# Antibody Fv substitutions against a Pseudomonas PepSY domain-containing protein

The target is a PepSY domain-containing protein from Pseudomonas.

Target sequence: MKLMPALFAAVALTAAAGVAHADIGPDEVIRLYKSGTVGDFEQFNKQALAAHPGFTIHDTELDKTVTGQLVYQIELKGPNRAEWNYDVDAKTGKVVRNAEDH

Starting Fv, with heavy (HC) and light (LC) chains each numbered sequentially: VH: EVQLLESGGGLVQPGGSLRLSCAASGFTLDDYYMSWVRQAPGKGLEWVSSIRDYSGNTYYADSVKGRFTISRDNSKNTLYLQMNSLRAEDTAVYYCARFDTDMSEDGTSENVWGQGTTVTVSS VL: QAVLTQPASLSASPGASASLTCTLRSGIFIFLAQTYWYQQKPGSPPQYLLRYFSDFQKQQGSGVPSRFSGSKDASANAGILLISGLQSEDEADYYCMIYHRRIFVFGGGTKLTVL

Predicted starting complex, target first:
């Protein structure tokens, strides 16, 4: 996918929070974790690393989409400054995004 | 040997400006999140600003947004902090720091701190 | 913004253990954050001790004794630095830091006194 840098710059300034309309509070995340509604984040991290040998994880987030899906987002960095976004359904671990970030 | 050396601190009046520099050696500066962290006299550590590895995106604490600008010159392996509209509460020792955000089981690089440079904002 | 709270001071005897806490008050669940710990002695810059995301994703700083270790307490939403076998040289200020959403946040620091 080719990037669109001019649009990204404008949107980034306007959307300081950088979320897709799904800001989940820490008390809600804790409850979801304790109830078993979200899966094992460490297992999801291992899944991402196995899919991208030689990469490392540099950021993680838990967000909710506009349709209410909980998405665990993993940013990977690898050789030659490669960056990848590896997003999984936080309940099931099913991959919902696995894309290079240019 | 990994080293960070800050310079450019000094005494300045409120409303004034200073530019801090941080010369990095022993590593490639844009491979890491490079940060400025300050410590007011007798106070704790406060993150000020970071410039992201590779992309060069910049991030600021709310207390300095619009007044401070972080930048780097990769050809000189040097990090900068341009500080404008200085206030008395900006008085602090300013540290340059390399923070590794790698979450791997087997840590790659350690976090490294410079020795600090002192900024005093006083009438 | 996320707020990290540390107790202002803690005292413990030589040979005992100290458990230094770093509580996230808002914004972030601690299990999603990488935590970092630093030691600072008077007149010196901070020194890196360790980072901890999980038992399988952690790093000890070079030359940092194994009696320093990190962990997390999910129910308290807190990072923990455990120092066992306390020595007089461990008397210092200790800061936690987290990385999340492209930014770093420091706790207020704990002054550890070894009596």
């Amino acid at each position: 996918m080719k990037l669109m840098p001019a649009l990204f710059a404008a949107v980034a300034l306007t959307a300081a929070a950088g979320v897709a309309h799904a800001d989940i509070g820490p008390d809600e995340v804790i409850r979801l974790y304790k109830s078993g509604t979200v899966g094992d984040f460490e297992q999801f991290n291992k899944q991402a690393l196995a899919a991208h040998p030689g990469f490392t994880i540099h950021d993680t987030e838990l967000d909710k989409t506009v349709t209410g899906q909980l998405v665990y987002q993993i940013e990977l960095k690898g050789p030659n400054r490669a960056e990848w976004n590896y997003d999984v359904d936080a309940k099931t671990g099913k991959v919902v995004r696995n894309a290079e970030d240019h | 040997e990994v080293q960070l050396l800050e310079s450019g601190g000094g005494l300045v009046q409120p409303g004034g400006s200073l530019r801090l520099s941080c010369a990095a050696s022993g590593f490639t500066l844009d491979d890491y999140y490079m940060s400025w962290v300050r410590q007011a006299p007798g106070k704790g550590l406060e993150w000020v600003s970071s410039i992201r590895d590779y992309s060069g995106n910049t991030y600021y604490a709310d207390s300095v947004k619009g007044r401070f600008t972080i930048s780097r010159d990769n050809s000189k392996n040097t990090l900068y902090l341009q500080m404008n509209s200085l206030r008395a509460e900006d008085t602090a020792v300013y540290y340059c720091a390399r923070f590794d955000t790698d979450m791997s089981e087997d840590g790659t690089s350690e976090n490294v701190w410079g020795q600090g440079t002192t900024v005093t904002v006083s009438s | 913004q996320a707020v990290l709270t540390q107790p202002a001071s803690l005292s413990a005897s030589p040979g005992a253990s100290a458990s230094l806490t770093c509580t996230l008050r808002s914004g972030i669940f601690i299990f999603l954050a990488q935590t970092y710990w630093y030691q600072q002695k008077p007149g010196s810059p901070p020194q890196y001790l360790l980072r901890y995301f999980s038992d399988f994703q952690k790093q000890q700083g070079s030359g940092v004794p194994s009696r320093f270790s990190g962990s997390k307490d999910a129910s308290a939403n807190a990072g923990i630095l455990l120092i066992s076998g306390l020595q007089s040289e461990d008397e210092a200020d200790y800061y936690c830091m987290i990385y999340h959403r492209r930014i770093f946040v420091f706790g207020g620091g704990t002054k550890l006194t070894v009596l």

All complexes here are modeled, and every binding outcome is a prediction rather than a measurement.

## Threonine in place of LC Tyr99

Threonine in place of LC Tyr99, in CDR-L3, is predicted to be neutral, so the starting design remains the incumbent. The tyrosine rests against target Asp59, whereas threonine finds no lasting partner. That contact apparently contributes little in this background.

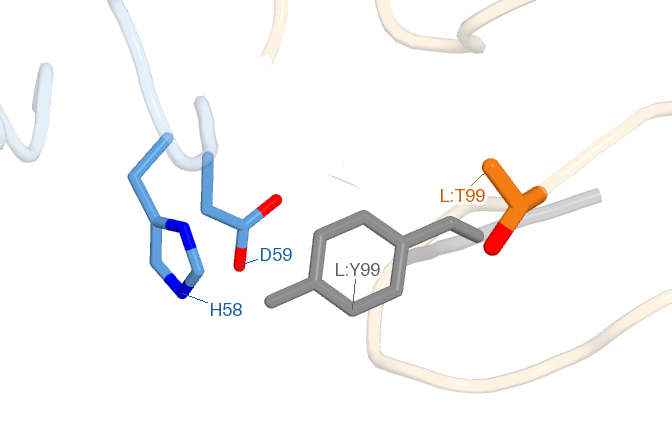
LC Tyr99 (gray) and its threonine replacement (orange), with target His58 and Asp59 (blue). Dashes in these pictures mark polar contacts in a single prediction; some don't hold up in repeat predictions, and the text doesn't count them.

## Leucine in place of LC Phe29

With leucine in place of LC Phe29, in CDR-L1, the mutant is a poorer predicted binder. The ring spans target Val29, Ile30 and Tyr33, a hydrophobic helical surface. Leucine reaches only the valine, suggesting that coverage matters as well as hydrophobicity.

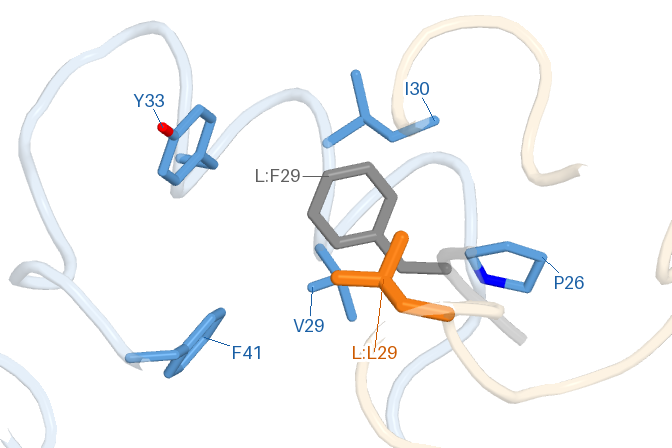
Leucine replacing LC Phe29, with target Val29, Ile30 and Tyr33.

## Leucine in place of LC Phe31

Leucine in place of LC Phe31, in the same loop, brings a predicted gain, and this mutant becomes the incumbent. Both side chains lie against target Tyr33. The smaller one may fit more comfortably, though the unchanged partner leaves the reason open.

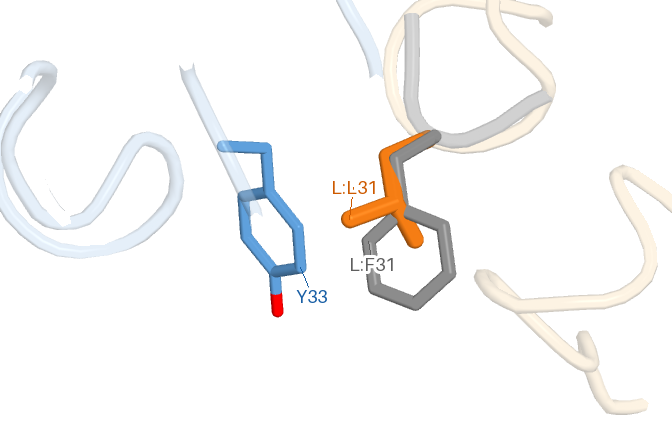
Leucine replacing LC Phe31, with target Tyr33.

## Tryptophan in place of LC Leu31

Tryptophan in place of the new LC Leu31 is predicted to be deleterious, so leucine stays. The indole meets target Phe41 instead of Tyr33, and LC Phe29 also loses that tyrosine. Since leucine outperforms both aromatic residues, the site probably has limited room.

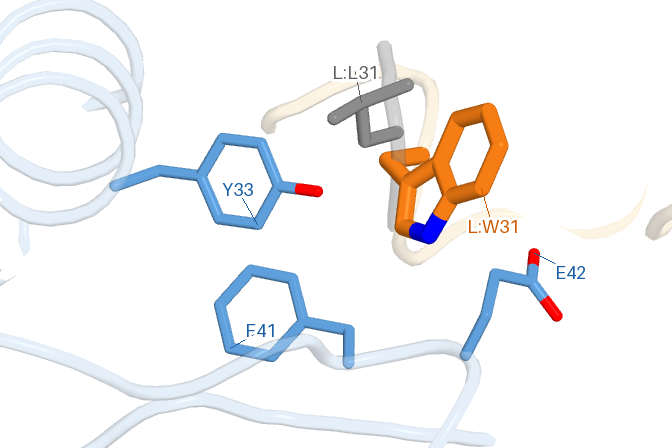
Tryptophan replacing LC Leu31, with target Tyr33, Phe41 and Glu42.

## Tryptophan in place of LC Leu32

Putting tryptophan in place of LC Leu32, also in CDR-L1, gives a predicted loss. Leucine nestles among target Phe41, Glu61, Leu62 and Tyr72, where helix meets sheet, and its backbone hydrogen-bonds to target Thr60. Tryptophan keeps that bond but trades target Phe41 and Tyr72 for packing against Val29 and Thr60, perhaps because it cannot fit the same space. A salt bridge from LC Arg102 to target Asp59 also disappears.

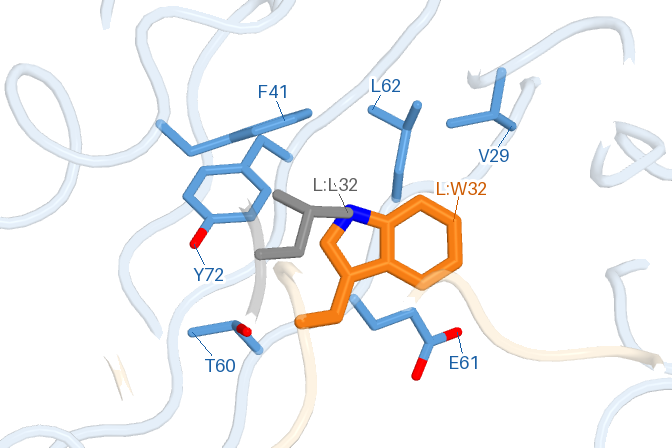
Tryptophan replacing LC Leu32, with target Val29, Phe41, Thr60 and Tyr72.

## Lysine in place of LC Leu32

Lysine in place of LC Leu32 makes a far poorer predicted binder. Its contacts look attractive: it retains target Phe41 and Tyr72, adding a salt bridge to Glu61 and a hydrogen bond to the Thr60 backbone, although LC Arg102 again loses target Asp59. The likely cost is stripping water from a charged group beside aromatic residues, which the new polar bonds may not repay.

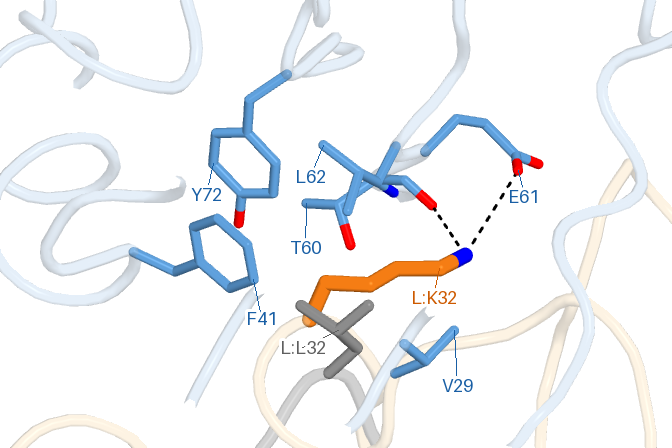
Lysine replacing LC Leu32, with target Phe41, Thr60, Glu61 and Tyr72.

## Arginine in place of HC Thr101

In CDR-H3, arginine in place of HC Thr101 leaves predicted binding essentially unchanged and is not kept. Either residue hydrogen-bonds to target His58, and arginine also leans against it. Changes elsewhere may cancel out: LC Phe53 picks up target Ile57 and Thr60, for example, while HC Met103 loses its backbone pairing with Ile57.

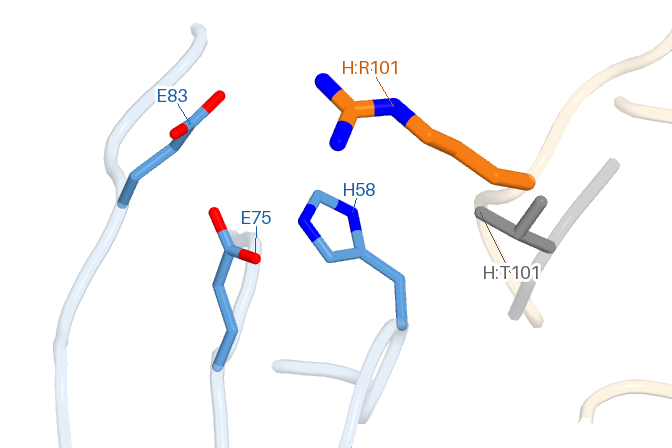
Arginine replacing HC Thr101, with target His58, Glu75 and Glu83.

## Arginine in place of HC Tyr54

In CDR-H2, arginine in place of HC Tyr54 is predicted to be beneficial and joins LC Leu31 in the incumbent. The local contacts do not explain this, since tyrosine lies against target Lys77 and Arg81, while arginine only grazes the like-charged Arg81. The benefit may come from adjustments elsewhere. LC Gln34 now hydrogen-bonds to the backbone of target Ile57, LC Phe53 replaces HC Met103 against that residue, and HC Asp102 switches from target Thr56 to Lys77.

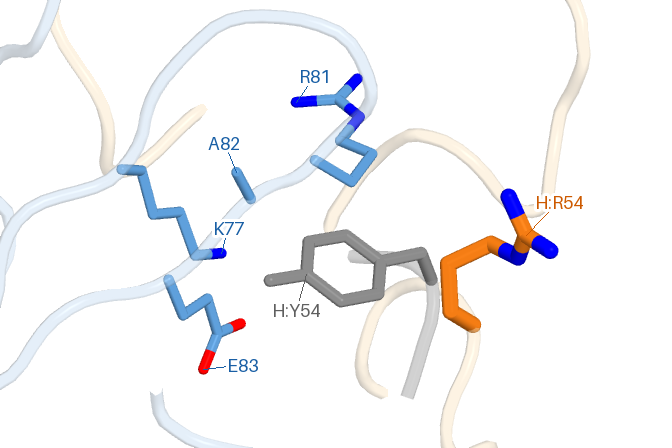
Arginine replacing HC Tyr54, with target Lys77, Arg81 and Glu83.

## Asparagine in place of LC Arg101

Asparagine in place of LC Arg101, in CDR-L3, produces a predicted loss. The backbone hydrogen bond to target Asp59 survives, but arginine's packing and salt bridge with target Glu61 are gone, as is the bond from LC Tyr99 to Asp59. This acidic strand seems to favor a long, positive side chain.

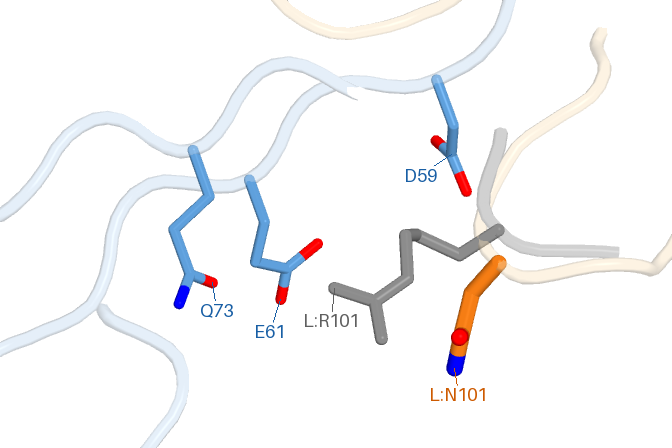
Asparagine replacing LC Arg101, with target Asp59, Glu61 and Gln73.

## Glutamate in place of LC Arg101

With glutamate in place of LC Arg101, the predicted loss is large. It keeps the backbone bond and still touches target Glu61, but sets a negative charge near both that residue and target Asp23. LC Tyr99 again loses its bond to target Asp59. The order of arginine, then asparagine, then glutamate points to charge as the deciding property.

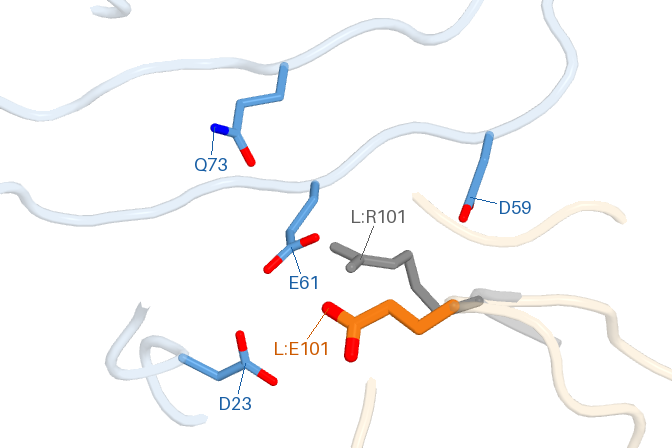
Glutamate replacing LC Arg101, with target Asp23, Asp59 and Glu61.

## Leucine in place of LC Phe53

The mutant with leucine in place of LC Phe53, in CDR-L2, is a poorer predicted binder. Both residues contact target Ile57, but hydrogen bonds are lost from LC Gln34 to its backbone and from LC Tyr99 to target Asp59. The ring may help seat the light chain against this strand.

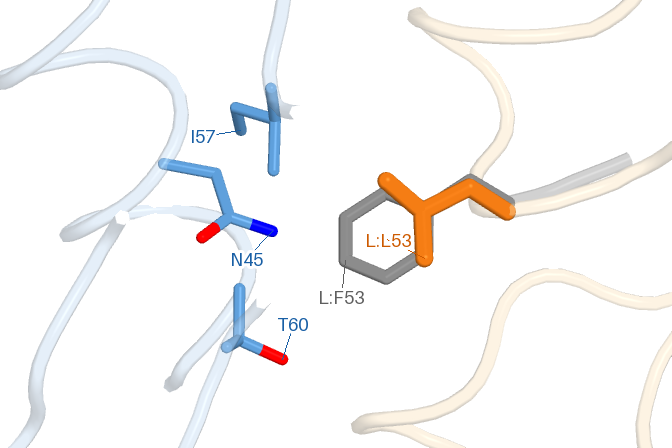
Leucine replacing LC Phe53, with target Asn45, Ile57 and Thr60.

## Methionine in place of LC Phe29

Methionine in place of LC Phe29 is predicted to be deleterious. In the incumbent, the ring covers target Val29, Ile30, Tyr33 and Phe41. Methionine holds the aliphatic partners and loses the aromatic ones, so, like leucine, it appears to cover too little of the patch.

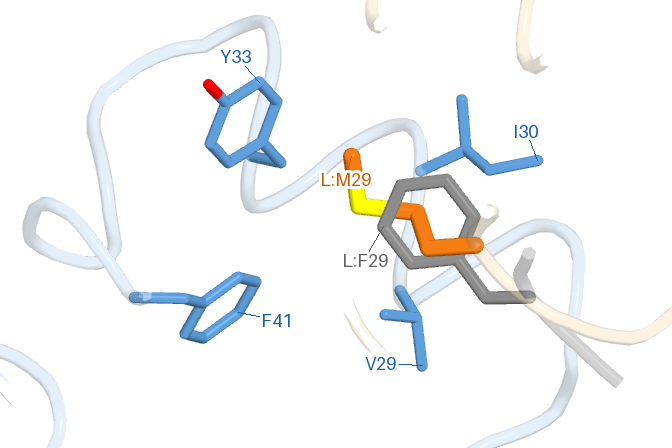
Methionine replacing LC Phe29, with target Val29, Ile30, Tyr33 and Phe41.

## Glycine in place of LC Phe29

Glycine in place of LC Phe29 causes a large predicted loss. Lacking a side chain, it leaves the patch and merely brushes target Pro26. The Fv shifts on the target, and LC Gln34 and LC Phe53 both let go of target Ile57. The phenylalanine thus looks like an anchor for the wider interface.

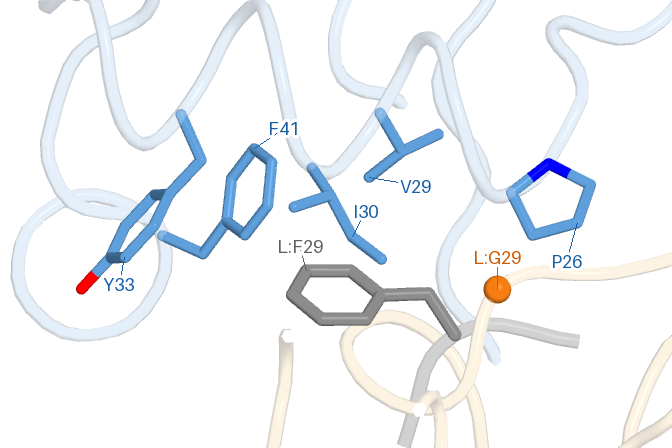
Glycine replacing LC Phe29, with target Pro26, Val29, Ile30, Tyr33 and Phe41.

## Asparagine in place of LC Arg102

Asparagine in place of LC Arg102, in CDR-L3, yields a better predicted binder and is carried forward. By now the arginine makes only glancing contact with target Asp59, and asparagine does the same. LC Leu32 gains packing against target Thr60, so shedding a long, underused side chain may let the neighboring loop settle, though the evidence is thin.

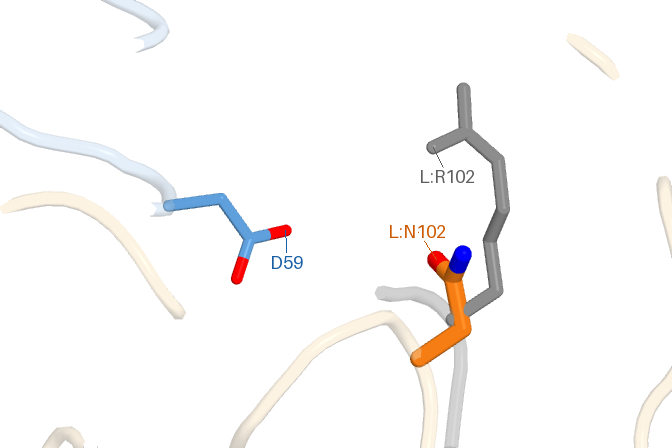
Asparagine replacing LC Arg102, with target Asp59.

## Asparagine in place of LC Gln57

In CDR-L2, asparagine in place of LC Gln57 is predicted to be strongly deleterious. Glutamine lies along target Thr56 and Ile57 and hydrogen-bonds to the latter's backbone. Asparagine, a methylene shorter, only skims target Glu42, and among other rearrangements HC Met103 releases target Thr56. The amide apparently needs glutamine's reach.

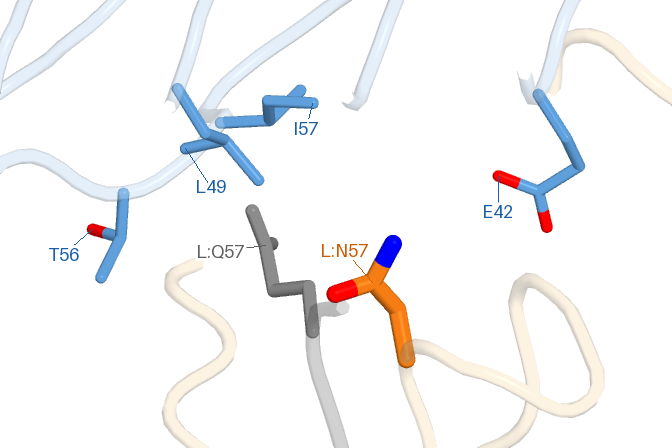
Asparagine replacing LC Gln57, with target Glu42, Thr56 and Ile57.

## Valine in place of LC Gln57

Valine in place of LC Gln57 also gives a far poorer predicted binder. Its short, nonpolar side chain holds no persistent contact with the target. HC Met103 again loses target Thr56, and LC Gln34 loses the target Ile57 backbone, suggesting that the glutamine supports its neighbors' contacts too.

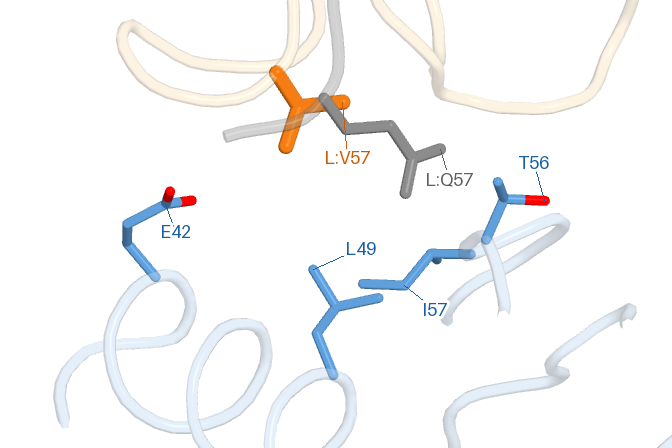
Valine replacing LC Gln57, with target Glu42, Thr56 and Ile57.

## Glutamine in place of HC Met103

Glutamine in place of HC Met103, in CDR-H3, is predicted to be neutral, and the incumbent stands. Both residues rest against target Thr56 and bond to it through their backbone, which probably explains the tolerance. An added hydrogen bond from HC Tyr33 to target His58 brings no evident advantage.

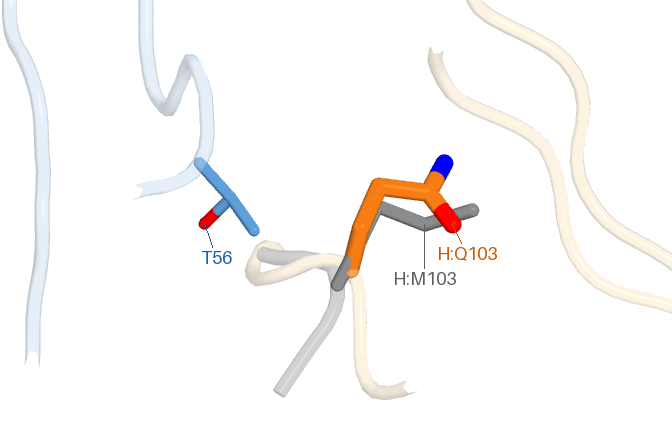
Glutamine replacing HC Met103, with target Thr56.

## The final design and what the target favors

The best design combines leucine in place of LC Phe31, arginine in place of HC Tyr54 and asparagine in place of LC Arg102. It is a far better predicted binder than the start, with moderate confidence in the modeled interface.

Final sequence: VH: EVQLLESGGGLVQPGGSLRLSCAASGFTLDDYYMSWVRQAPGKGLEWVSSIRDRSGNTYYADSVKGRFTISRDNSKNTLYLQMNSLRAEDTAVYYCARFDTDMSEDGTSENVWGQGTTVTVSS VL: QAVLTQPASLSASPGASASLTCTLRSGIFILLAQTYWYQQKPGSPPQYLLRYFSDFQKQQGSGVPSRFSGSKDASANAGILLISGLQSEDEADYYCMIYHRNIFVFGGGTKLTVL

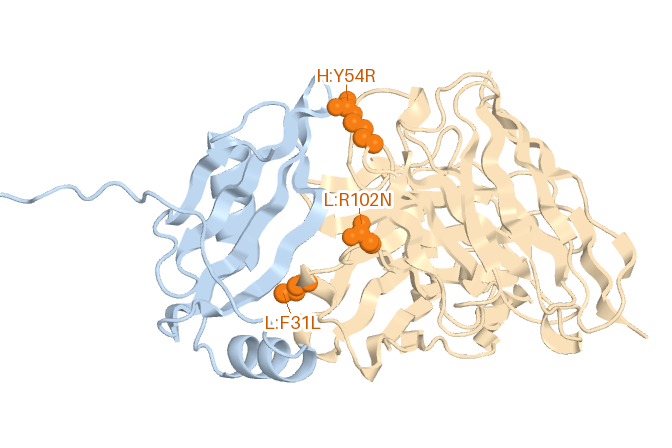
The final complex, with the target pale blue, the binder pale orange and side chains that differ from the start as orange spheres.

Among the positions tested, the predictions put most of the load on the light chain. Against the target's hydrophobic patch around Tyr33 and Phe41, they favor phenylalanine at LC 29 and leucines at LC 31 and LC 32. Along the target strand from Thr56 to Glu61, they favor the ring of LC Phe53, the long amide of LC Gln57 reaching the backbone, and the positive charge of LC Arg101 beside Glu61. Arginine at HC 54 and asparagine at LC 102 are preferred for less clear reasons, while LC 99, HC 101 and HC 103 each tolerate the substitution tried.

The predictions argue against losing the ring at LC 29 or LC 53, and against tryptophan at LC 31 or LC 32. The steepest predicted losses come from glycine at LC 29, lysine at LC 32, a shorter side chain at LC 57, and a negative charge at LC 101.